# Nanobody Variants Against MipA: What the Interface Asks For

## The two sequences

Our target is MipA, a structural protein from Gammaproteobacteria; the chain shown here may be one domain of it. The binder is a nanobody, a single antibody domain that reaches its target mainly through three loops, CDR1, CDR2 and CDR3. Residues in both chains are numbered sequentially along the sequences shown, so the nanobody numbers do not follow an antibody scheme.

The target sequence: MKIFSLIPLAMAILATYSPWSFSQDQENADTFSIGLIAYTEPSLYVGGKGNAGLLPYIEWDSDNWFFRDYSLGSYLAGGDNWALSAAISYDAFGDVERGNSRELKDMKKLDDIYTAVVSVDWFGSLGYLTLGYRQDITGNHNGGSAVIGYGYPLEFQRWRIEPHVSLTYAGSQVTRYYVGVGADDAKVGRPAYRPGGAFQYQTGVSLSRLFGESHRLLVNVSHRGFSNEVHDSPIIDKDHLWSISAGYLYAF

The starting nanobody: QVQLVESGGGVVQPGRSLRLSCAASGSIDWFNAMGWYRQAPGKQRELVASILRPGGSTNYADSVKGRFTISRDNSKNTMYLQMNSLKPEDTAVYYCYANQVPWGPFGSPYRLNYWGQGTQVTVSS

Predicted structure:
Amino acid sequence: MKIFSLIPLAMAILATYSPWSFSQDQENADTFSIGLIAYTEPSLYVGGKGNAGLLPYIEWDSDNWFFRDYSLGSYLAGGDNWALSAAISYDAFGDVERGNSRELKDMKKLDDIYTAVVSVDWFGSLGYLTLGYRQDITGNHNGGSAVIGYGYPLEFQRWRIEPHVSLTYAGSQVTRYYVGVGADDAKVGRPAYRPGGAFQYQTGVSLSRLFGESHRLLVNVSHRGFSNEVHDSPIIDKDHLWSISAGYLYAF
Amino acid sequence: QVQLVESGGGVVQPGRSLRLSCAASGSIDWFNAMGWYRQAPGKQRELVASILRPGGSTNYADSVKGRFTISRDNSKNTMYLQMNSLKPEDTAVYYCYANQVPWGPFGSPYRLNYWGQGTQVTVSS
């Protein structure tokens, strides 16, 4: 299971990591929540069925460390409403299974990607802004991507609703890995294809509700669109995806 | 952005009581921690009391244990500090503090810290 191979690696890397202080005069209580999240996402790939499943889900934040969604990170600097962080993450940007497409089973299999991530996050009166960069550290594509994201959290008693948007630029090595067709994989009806970098556009809404002191339900619905470098691939037959997830968390 | 506003400070004689309030402009249900800090002239700001989520566990500085009580009322988005048996050493500006750690749609959590502007408490005869 690819999820289990991520967790030991992330734990080993952070065991040698030495955090430094960036703010030390505030009360800061660790938060730790675990639960389950169900998700579904169709595939962009020709003949792809898409992914759906049920995964364990963890949110952990401490003075210098955080973990969520197979990303384990540390704070490098920050203030009352911003932070600079670095992390090691399993990268789910693309679909290494190609939606389990029967039509694409003869292509070279893709390996999972693990990335080093650097992010700046800022929260102001107009909402939440994030800037991030991911770099492959596994050697499987050696590419990187950059993201800018914006969310506007609305809290209403025990409800939180957050519309959000983001724009990602994936470098050519990332794009070629997921939607390119190498010479060895080319055939009649599937020509060789070597794209440049591509954009991903994302918009969505997150909904959360607290129950008592320890229980939280979450739902996320998002839509992703892609630039022509993705659309033009002979192994891609959709130009957008709808994703839905729902989960339950218990806070300790 | 949430704002915190303190009230209830003033001048009192030793042995008397005061109740400080900290009103939030948004829901406090989502706060991870709330607390009171104080800063006397010429001294560093110090934690007086805190209350945590989940579980509502409280923590007090040794100098105020048994005299001060922190509480919150989520329906009014307000935290309180009941200060009994006040001493001249309790004279300080008292600041309301809160934080939250939202887990937004993007990978990293964003950590938010909120401070009030402070309210003066003076204990003197």
């Amino acid at each position: 299971m690819k999820i289990f191979s991520l967790i030991p690696l992330a734990m080993a890397i952070l065991a040698t990591y030495s955090p430094w202080s960036f703010s030390q005069d505030q009360e800061n209580a660790d938060t730790f929540s675990i639960g389950l999240i169900a998700y579904t996402e169709p595939s962009l790939y020709v003949g792809g069925k898409g992914n759906a499943g049920l995964l364990p889900y963890i949110e952990w934040d401490s003075d210098n460390w955080f973990f969520r969604d197979y990303s384990l990170g540390s704070y490098l600097a920050g203030g009352d409403n911003w932070a600079l962080s670095a992390a090691i993450s399993y990268d789910a940007f693309g679909d290494v299974e190609r939606g389990n497409s029967r039509e694409l089973k003869d292509m070279k299999k893709l390996d999972d990607i693990y990335t080093a991530v650097v992010s700046v996050d800022w929260f102001g009166s107009l909402g939440y802004l994030t800037l991030g960069y991911r770099q492959d550290i596994t050697g499987n594509h050696n590419g990187g991507s950059a993201v800018i994201g914006y969310g506007y959290p609305l809290e209403f008693q025990r409800w939180r609703i957050e519309p959000h948007v983001s724009l990602t630029y994936a470098g050519s090595q990332v794009t070629r890995y997921y939607v390119g067709v190498g010479a060895d994989d080319a055939k009649v009806g599937r020509p060789a294809y070597r794209p440049g970098g591509a954009f991903q556009y994302q918009t969505g809404v997150s909904l959360s509700r607290l129950f008592g002191e320890s229980h939280r339900l979450l739902v996320n619905v998002s839509h992703r669109g892609f630039s022509n470098e993705v659309h033009d691939s002979p192994i891609i037959d959709k130009d957008h995806l709808w994703s839905i997830s729902a989960g339950y968390l218990y806070a300790f | 952005q949430v704002q915190l506003v303190e009230s209830g400070g003033g001048v009192v004689q030793p042995g008397r009581s005061l109740r400080l309030s900290c009103a939030a402009s948004g829901s406090i249900d989502w706060f991870n921690a709330m607390g009171w800090y104080r800063q006397a002239p010429g001294k560093q700001r110090e934690l007086v009391a805190s209350i945590l989520r989940p579980g509502g566990s409280t923590n007090y500085a040794d100098s105020v244990k048994g005299r001060f009580t922190i509480s919150r009322d989520n329906s009014k988005n307000t935290m309180y500090l009941q200060m009994n048996s006040l001493k001249p050493e309790d004279t300080a500006v008292y600041y309301c503090y809160a934080n939250q750690v939202p887990w937004g749609p993007f990978g990293s959590p964003y950590r938010l810290n909120y401070w009030g502007q402070g309210t003066q408490v003076t204990v003197s005869s």

Everything here, structures and binding outcomes alike, is a computer estimate drawn from predicted interfaces; nothing has been measured at the bench.

## The site

The nanobody sits on a surface built largely from target strands, with a few loops at the edge. The site is rich in aromatic side chains, among them Trp60, Phe66, Phe123, Tyr128 and Trp159. It is also strongly charged: Asp61, Glu155, Glu162 and Glu213 are acidic, while Arg68, Arg158, Arg160 and Arg216 are basic.

In the starting model, binder Trp30 in CDR1 lies across target Glu155, Arg158, Trp159, Arg160, Ser208, Leu210 and Arg216. CDR2 reaches Glu213 and Phe252 through Pro54. CDR3 covers the most ground: Phe106 meets Tyr150, and Arg111 forms a salt bridge with Asp61. This is our first baseline. Each variant is compared with the baseline of its moment and replaces it only if it is predicted to bind better.

## W30Y, P54M, Q100S, G104W

The entry for W30Y, P54M, Q100S and G104W together lists the predicted effect on binding as unfavorable, by a wide margin. The baseline stays.

In CDR1, Tyr30 still meets Glu155, Arg158, Trp159, Arg160 and Leu210, but loses Ser208 and Arg216. In CDR2, Met54 keeps the contacts of Pro54 with Glu213, Ala251 and Phe252. In CDR3, Ser100 gives up a marginal touch on Glu155, and Trp104 swaps a backbone hydrogen bond to Arg68 for one to Glu59, while reaching Leu218. The whole binder also shifts. One plausible reason is the sheer size of tryptophan where glycine used to be, but four mutations arrive together and none can be singled out.

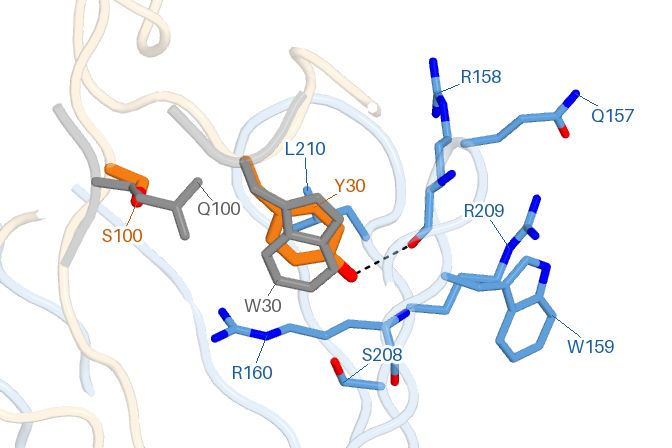
Close-up of W30Y and Q100S near target residues Arg158, Trp159, Arg160 and Leu210, with the old side chains in gray, the new ones in orange and the target's residues in blue. The close-ups each come from a single predicted structure, whose polar contacts are dashed; the text counts only contacts that most of the models share.

## S108P

Flagging S108P: probably tighter than the baseline, by a plain margin in the model. It becomes the new baseline.

Position 108 is in CDR3. Ser108 rests against target Phe66 alone, whereas Pro108 reaches Phe66, Tyr75 and Asp121. Elsewhere, Ser27 loses its hydrogen bond to the backbone of Gln157, so the gain is not free. Since this mutation is made alone, the predicted improvement belongs to it. The likely reason is that proline offers more nonpolar surface than serine to an aromatic neighborhood.

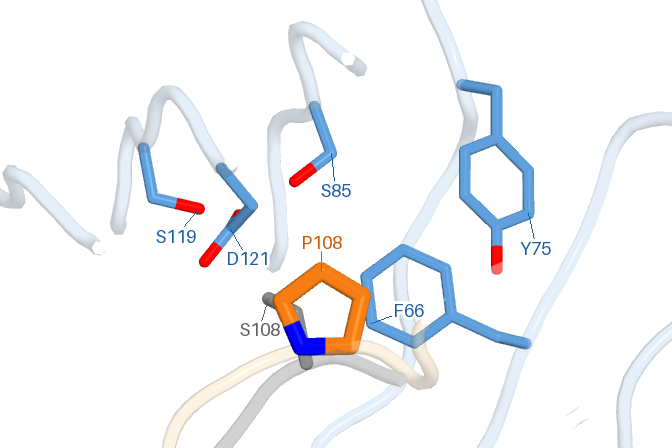
Close-up of S108P beside target residues Phe66, Tyr75 and Asp121.

## P105G

A change is made to the binder: P105G. The predicted outcome for binding is a decline, plain rather than drastic, and the baseline holds.

Pro105, also in CDR3, lies against target Glu162 and His164. Gly105 has no side chain to put there; instead its backbone hydrogen-bonds to Tyr57 and Glu59, and the binder shifts. Nearby, Trp103 lets go of Glu59 and Trp60 and picks up Leu210. The new backbone bonds apparently do not compensate, and the simplest inference is that the site misses the side-chain contact glycine cannot make.

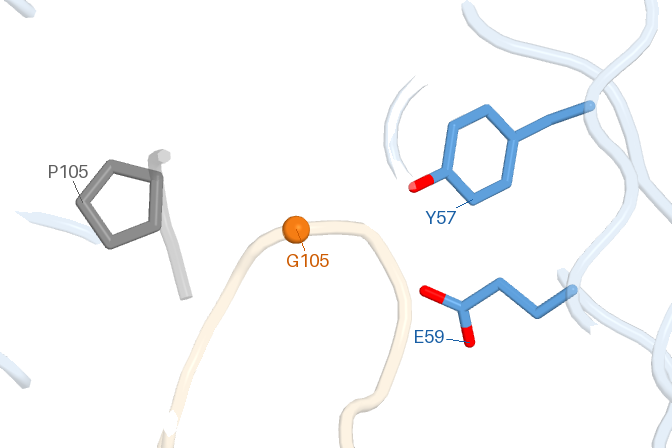
Close-up of P105G, with the old binder laid onto the new pose, near target residues Tyr57 and Glu59.

## G35D

Per the model, G35D probably does not alter affinity for the target. The baseline is unchanged.

Position 35 is at the end of CDR1, and neither Gly35 nor Asp35 has a steady contact with the target. That fits the flat result. Some contacts do rearrange at a distance: Arg72 loses its salt bridge with Glu213, Leu47 and Ser50 leave Glu27, and Ser27 and Trp30 gain hydrogen bonds to the backbone of Gln157 and Trp159. It is worth remembering that those losses come here without a predicted penalty.

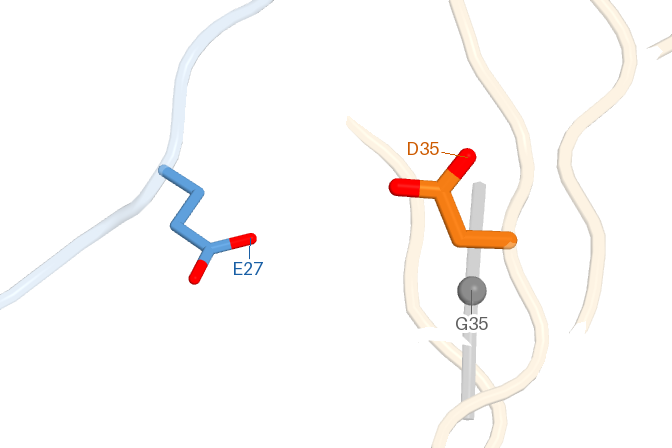
Close-up of G35D, with target residue Glu27 drawn.

## S27H

Mutant S27H; target binding is preserved, according to the prediction. The baseline carries on as it was.

Ser27 sits in CDR1 against target Gln157. The larger His27 keeps that neighbor and adds Arg158, while Gln100 over in CDR3 loses a hydrogen bond to Arg160. An extra contact is not automatically extra affinity; here, perhaps, the small gain and the small loss roughly cancel.

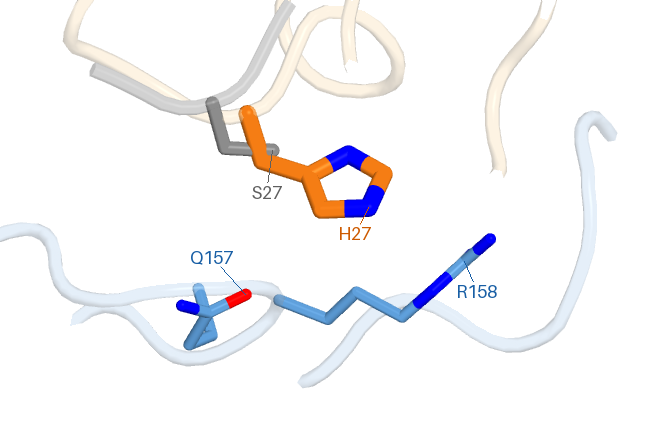
Close-up of S27H beside target residues Gln157 and Arg158.

## L52S

What the L52S variant does to binding, relative to the baseline, is reduce it, in the model's estimate and by a plain margin. It is not carried forward.

Leu52 is in CDR2 and has no steady target contact in the baseline; Ser52 only grazes Asn28. The binder shifts, Arg72 loses its salt bridge with Glu213, and Leu47 and Ser50 leave Glu27. It is tempting to blame those losses, but G35D shows the very same ones and holds level. The contacts do not explain this decline.

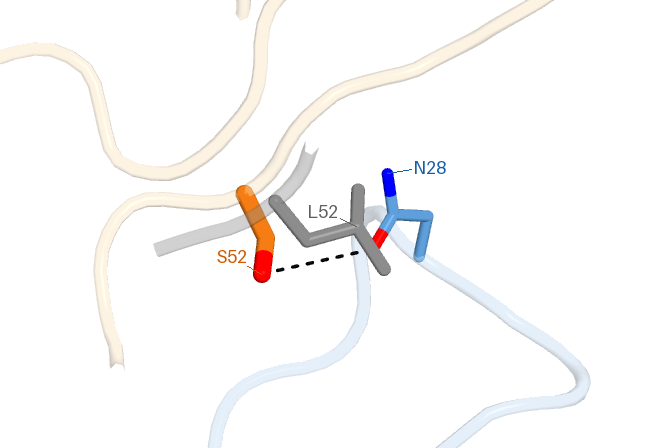
Close-up of L52S, with target residue Asn28 drawn.

## P102A

The entry for P102A lists its predicted effect on binding as null. The baseline stays put.

In CDR3, Pro102 rests against target Arg160, and the smaller Ala102 hardly reaches it. Around it, Gln100 trades a hydrogen bond with Arg160 for one with Glu155, and Ser27 regains its bond to the backbone of Gln157. The inference is modest: proline's contact with Arg160 probably contributes little.

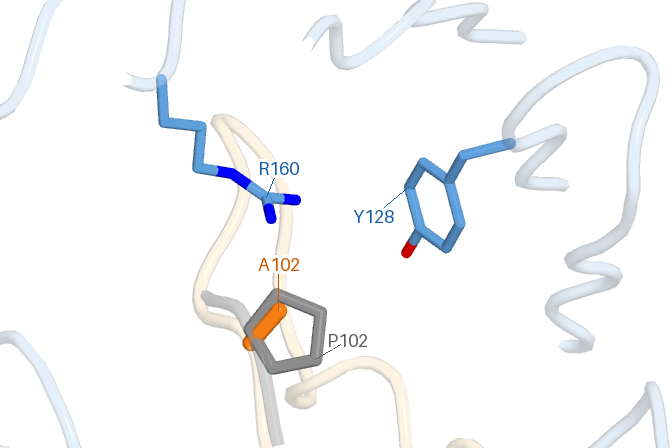
Close-up of P102A near target residues Tyr128 and Arg160.

## W30T, M34Y, G104D, P109W

Flagging W30T, M34Y, G104D and P109W as a set: probably far looser than the baseline, which therefore remains.

Thr30 keeps only a marginal touch on Glu155 where Trp30 covers a whole patch. Tyr34, like Met34, has no steady target contact. Asp104 hydrogen-bonds to Ser206 but sits near Glu162, which carries the same charge. Trp109 keeps Phe66, leaves Asp61, and spreads over Arg68, Ser71, Ala87, Val117 and Ser119 as the binder shifts. The loss of the broad aromatic surface at position 30 is a reasonable suspect, though the set cannot prove it.

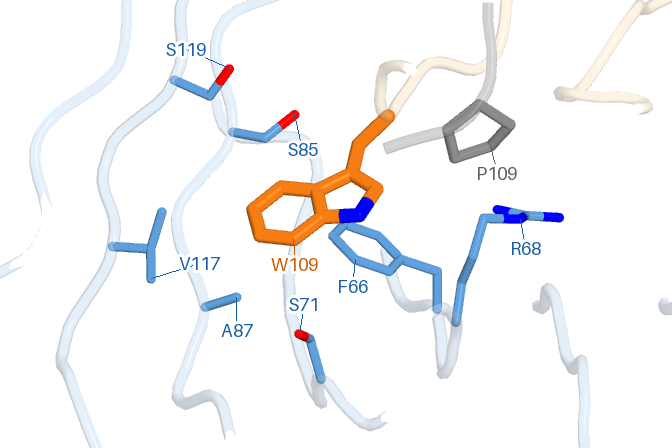
Close-up of P109W among target residues Phe66, Arg68, Ala87 and Val117.

## P54N, P105Y, P108E, R111L

A change is made to the binder: P54N, P105Y, P108E and R111L. The predicted outcome for binding is a steep decline, and the baseline is kept.

Asn54 holds on to Glu213 but loses Ala251 and Phe252. Tyr105 keeps His164, leaves Glu162, and reaches Gln202 and Asn220. Glu108 drops Phe66, Tyr75 and Asp121 for Tyr128, and sits close to Glu162. Leu111 still lies against Asp61, but the salt bridge of Arg111 is gone, along with its hydrogen bonds to the backbone of Ser62 and Asp63. The binder shifts too. Charge is the likeliest theme: a positive group is removed beside one acid and a negative one is placed near another. The four effects remain tangled.

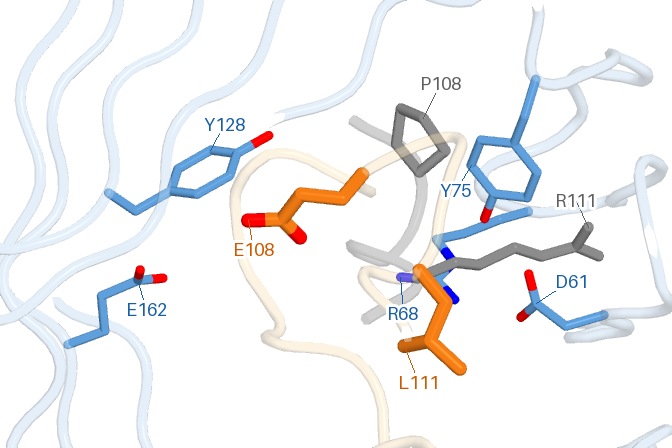
Close-up of R111L and P108E, with the old binder laid onto the new pose, near target residues Asp61, Tyr75, Tyr128 and Glu162.

## D29F, P102L, G104R, P105A

Per the model, D29F, P102L, G104R and P105A together probably boost affinity for the target, by a plain margin. All four are carried into the new baseline.

In CDR1, Asp29 gives up a salt bridge with Arg158, and Phe29 lies against Gln157 and Arg158 instead. In CDR3, Leu102 leaves Arg160 for Phe123 and Pro153. Arg104 keeps the backbone hydrogen bond to Arg68 and adds a salt bridge with Asp121 plus contact with Tyr128. Ala105 keeps His164 and gains a backbone hydrogen bond to Glu162. The new pairing of opposite charges at Asp121 is an attractive explanation, but the credit belongs to the set.

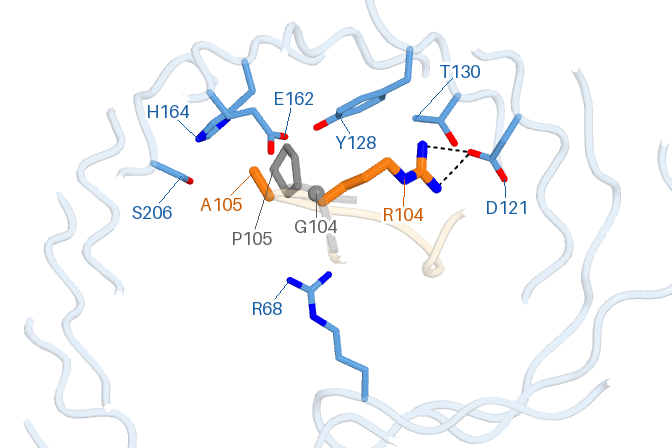
Close-up of G104R and P105A near target residues Arg68, Asp121, Tyr128, Glu162 and His164.

## S27T, W30S, N32Y, R104N

Mutant S27T, W30S, N32Y, R104N; target binding is strongly diminished in the prediction. The baseline does not move.

Thr27 loses Gln157 and only grazes Glu155. Ser30 gives up nearly all of tryptophan's contacts, leaving faint touches on Glu155 and Leu210. Tyr32 does add something, meeting Ala29 as well as Thr31 and hydrogen-bonding to the backbone of Asp30. Asn104 finds a hydrogen bond with Arg160 but loses the salt bridge with Asp121. The binder shifts, and the gains at position 32 apparently cannot make up for the contact lost elsewhere in the set.

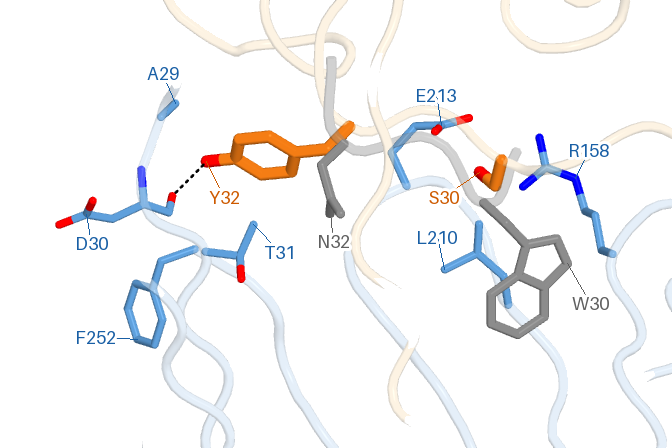
Close-up of W30S and N32Y near target residues Ala29, Asp30, Thr31 and Leu210.

## F29E, W30E, N59Y, F106S

What the F29E, W30E, N59Y and F106S variant does to binding, relative to the baseline, is reduce it severely, as computed. The baseline stands.

The charges look well matched here: Glu29 pairs with Arg158, and Glu30 with Arg160 and Arg216. Yet Glu30 keeps only Leu210 from the wide contact of Trp30, and Ser106 merely grazes Arg68 and Tyr128 where Phe106 meets Tyr128, Gly149, Tyr150 and His164. Tyr59, in CDR2, stays marginal. The inference is that new salt bridges do not repay the loss of so much aromatic surface, although the mutations are not separated.

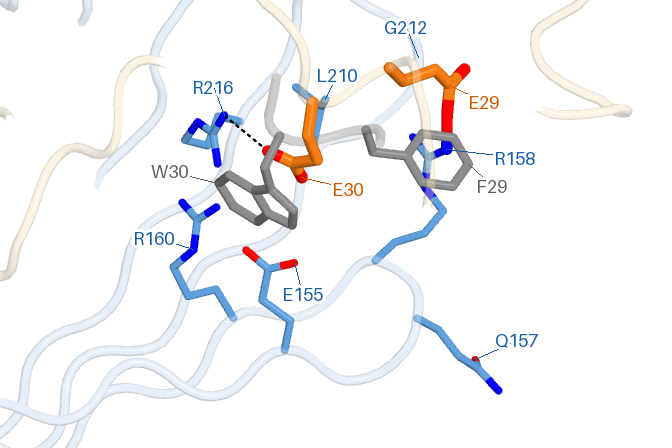
Close-up of W30E and F29E near target residues Arg158, Arg160, Leu210 and Arg216.

## W30L, V101A, Y110K, L112V

The entry for W30L, V101A, Y110K and L112V lists the predicted effect on binding as unfavorable, and heavily so. The baseline is retained.

Leu30 is nonpolar, like much of tryptophan, yet it only grazes Leu210. Ala101 fades from Thr31 and Asp61. Lys110 keeps Phe123 but loses Trp82, Ala83 and Asp121, plus hydrogen bonds to the backbone of Asn81 and Trp82. Val112 no longer reaches Phe123. All four positions lose contact, and smaller or non-aromatic side chains probably cover this surface less well. Which loss matters most is open.

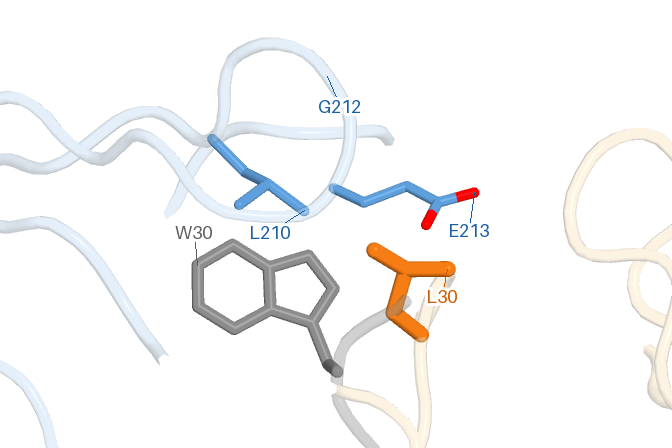
Close-up of W30L, with the old binder laid onto the new pose, near target residues Leu210, Gly212 and Glu213.

## A33V

Flagging A33V: probably indistinguishable from the baseline, which stays in place.

Ala33, in CDR1, only grazes target Ala29, and the slightly larger Val33 makes proper contact with it. Nothing else of note changes. A small nonpolar contact is gained, and probably it is too small to register.

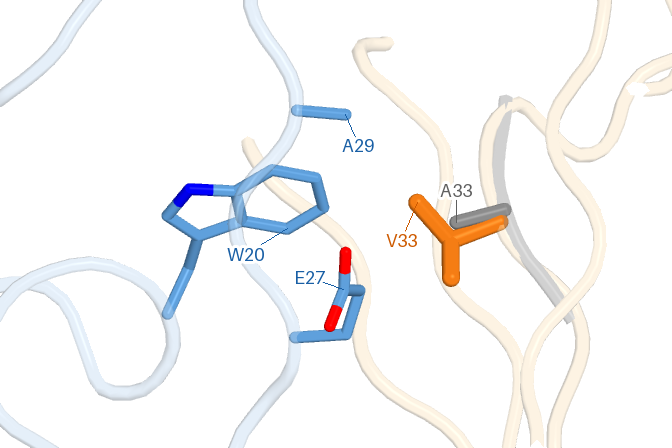
Close-up of A33V beside target residues Glu27 and Ala29.

## W30H, N32L, V101R, F106Y

A change is made to the binder: W30H, N32L, V101R and F106Y. The predicted outcome for binding is a large decline, and the baseline is not replaced.

His30 retains only Leu210. Leu32 still lies against Thr31, as Asn32 does. Arg101 gains a salt bridge with Asp61 and a hydrogen bond to the backbone of Ala29. Tyr106 keeps His164 and finds Thr130, but leaves Tyr128, Gly149 and Tyr150. Again a sensible new charge pair fails to rescue the set, perhaps because histidine is too small to cover what tryptophan covers.

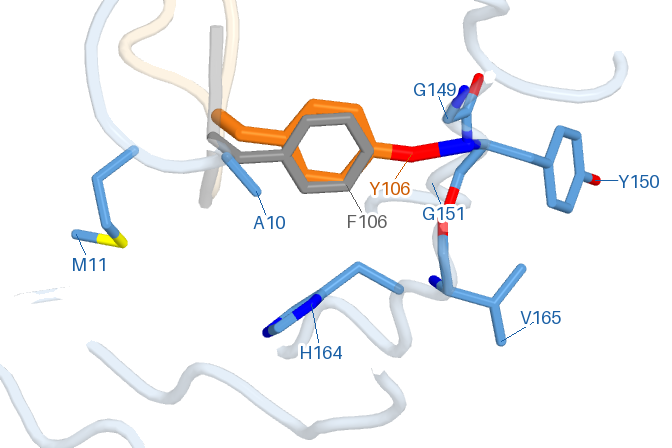
Close-up of F106Y near target residues Gly149, Tyr150 and His164.

## The best design

The overall best is the baseline set by D29F, P102L, G104R and P105A, which also carries the earlier S108P. It is predicted to bind far better than the starting nanobody.

The final nanobody: QVQLVESGGGVVQPGRSLRLSCAASGSIFWFNAMGWYRQAPGKQRELVASILRPGGSTNYADSVKGRFTISRDNSKNTMYLQMNSLKPEDTAVYYCYANQVLWRAFGPPYRLNYWGQGTQVTVSS

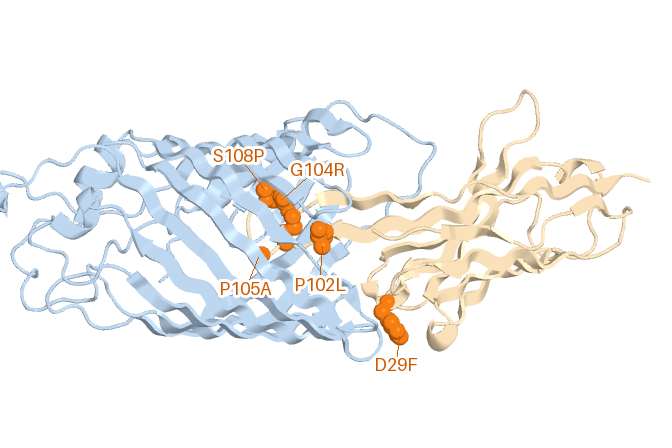
The whole final complex, with the target in pale blue, the binder in pale orange and the side chains that differ from the start as orange spheres.

## What this target wants from a binder

The predictions favor keeping a tryptophan at position 30, spread over Arg158, Trp159, Arg160 and Leu210. Tyrosine, threonine, serine, glutamate, leucine and histidine all appear there in variants computed to be far weaker. Each came with other mutations, so the pattern is consistent rather than proven.

In CDR3, the clearest lesson is proline at 108, which improves the prediction on its own against Phe66 and its neighbors. Position 105 seems to want a small side chain that still touches His164: glycine alone is worse, while alanine belongs to a favorable set. Arginine at 104, facing Asp121, arrives in that same set, as do phenylalanine at 29 and leucine at 102. Their separate shares are unknown.

The models also give reason to keep Arg111 opposite Asp61, Phe106 in its pocket of contacts around Tyr150 and His164, and Tyr110 near Trp82 and Phe123. Replacements there appear only in poor sets, so this is caution, not proof.

What to avoid, on the same evidence, is acid near Glu162, as with Asp104 and Glu108, and trading broad aromatic contact for an isolated salt bridge. Positions 27, 33 and 35 look more forgiving, since histidine, valine and aspartate respectively leave the prediction level. Leu52 is the reminder to stay humble: it scarcely meets the target, yet changing it to serine is predicted to cost affinity.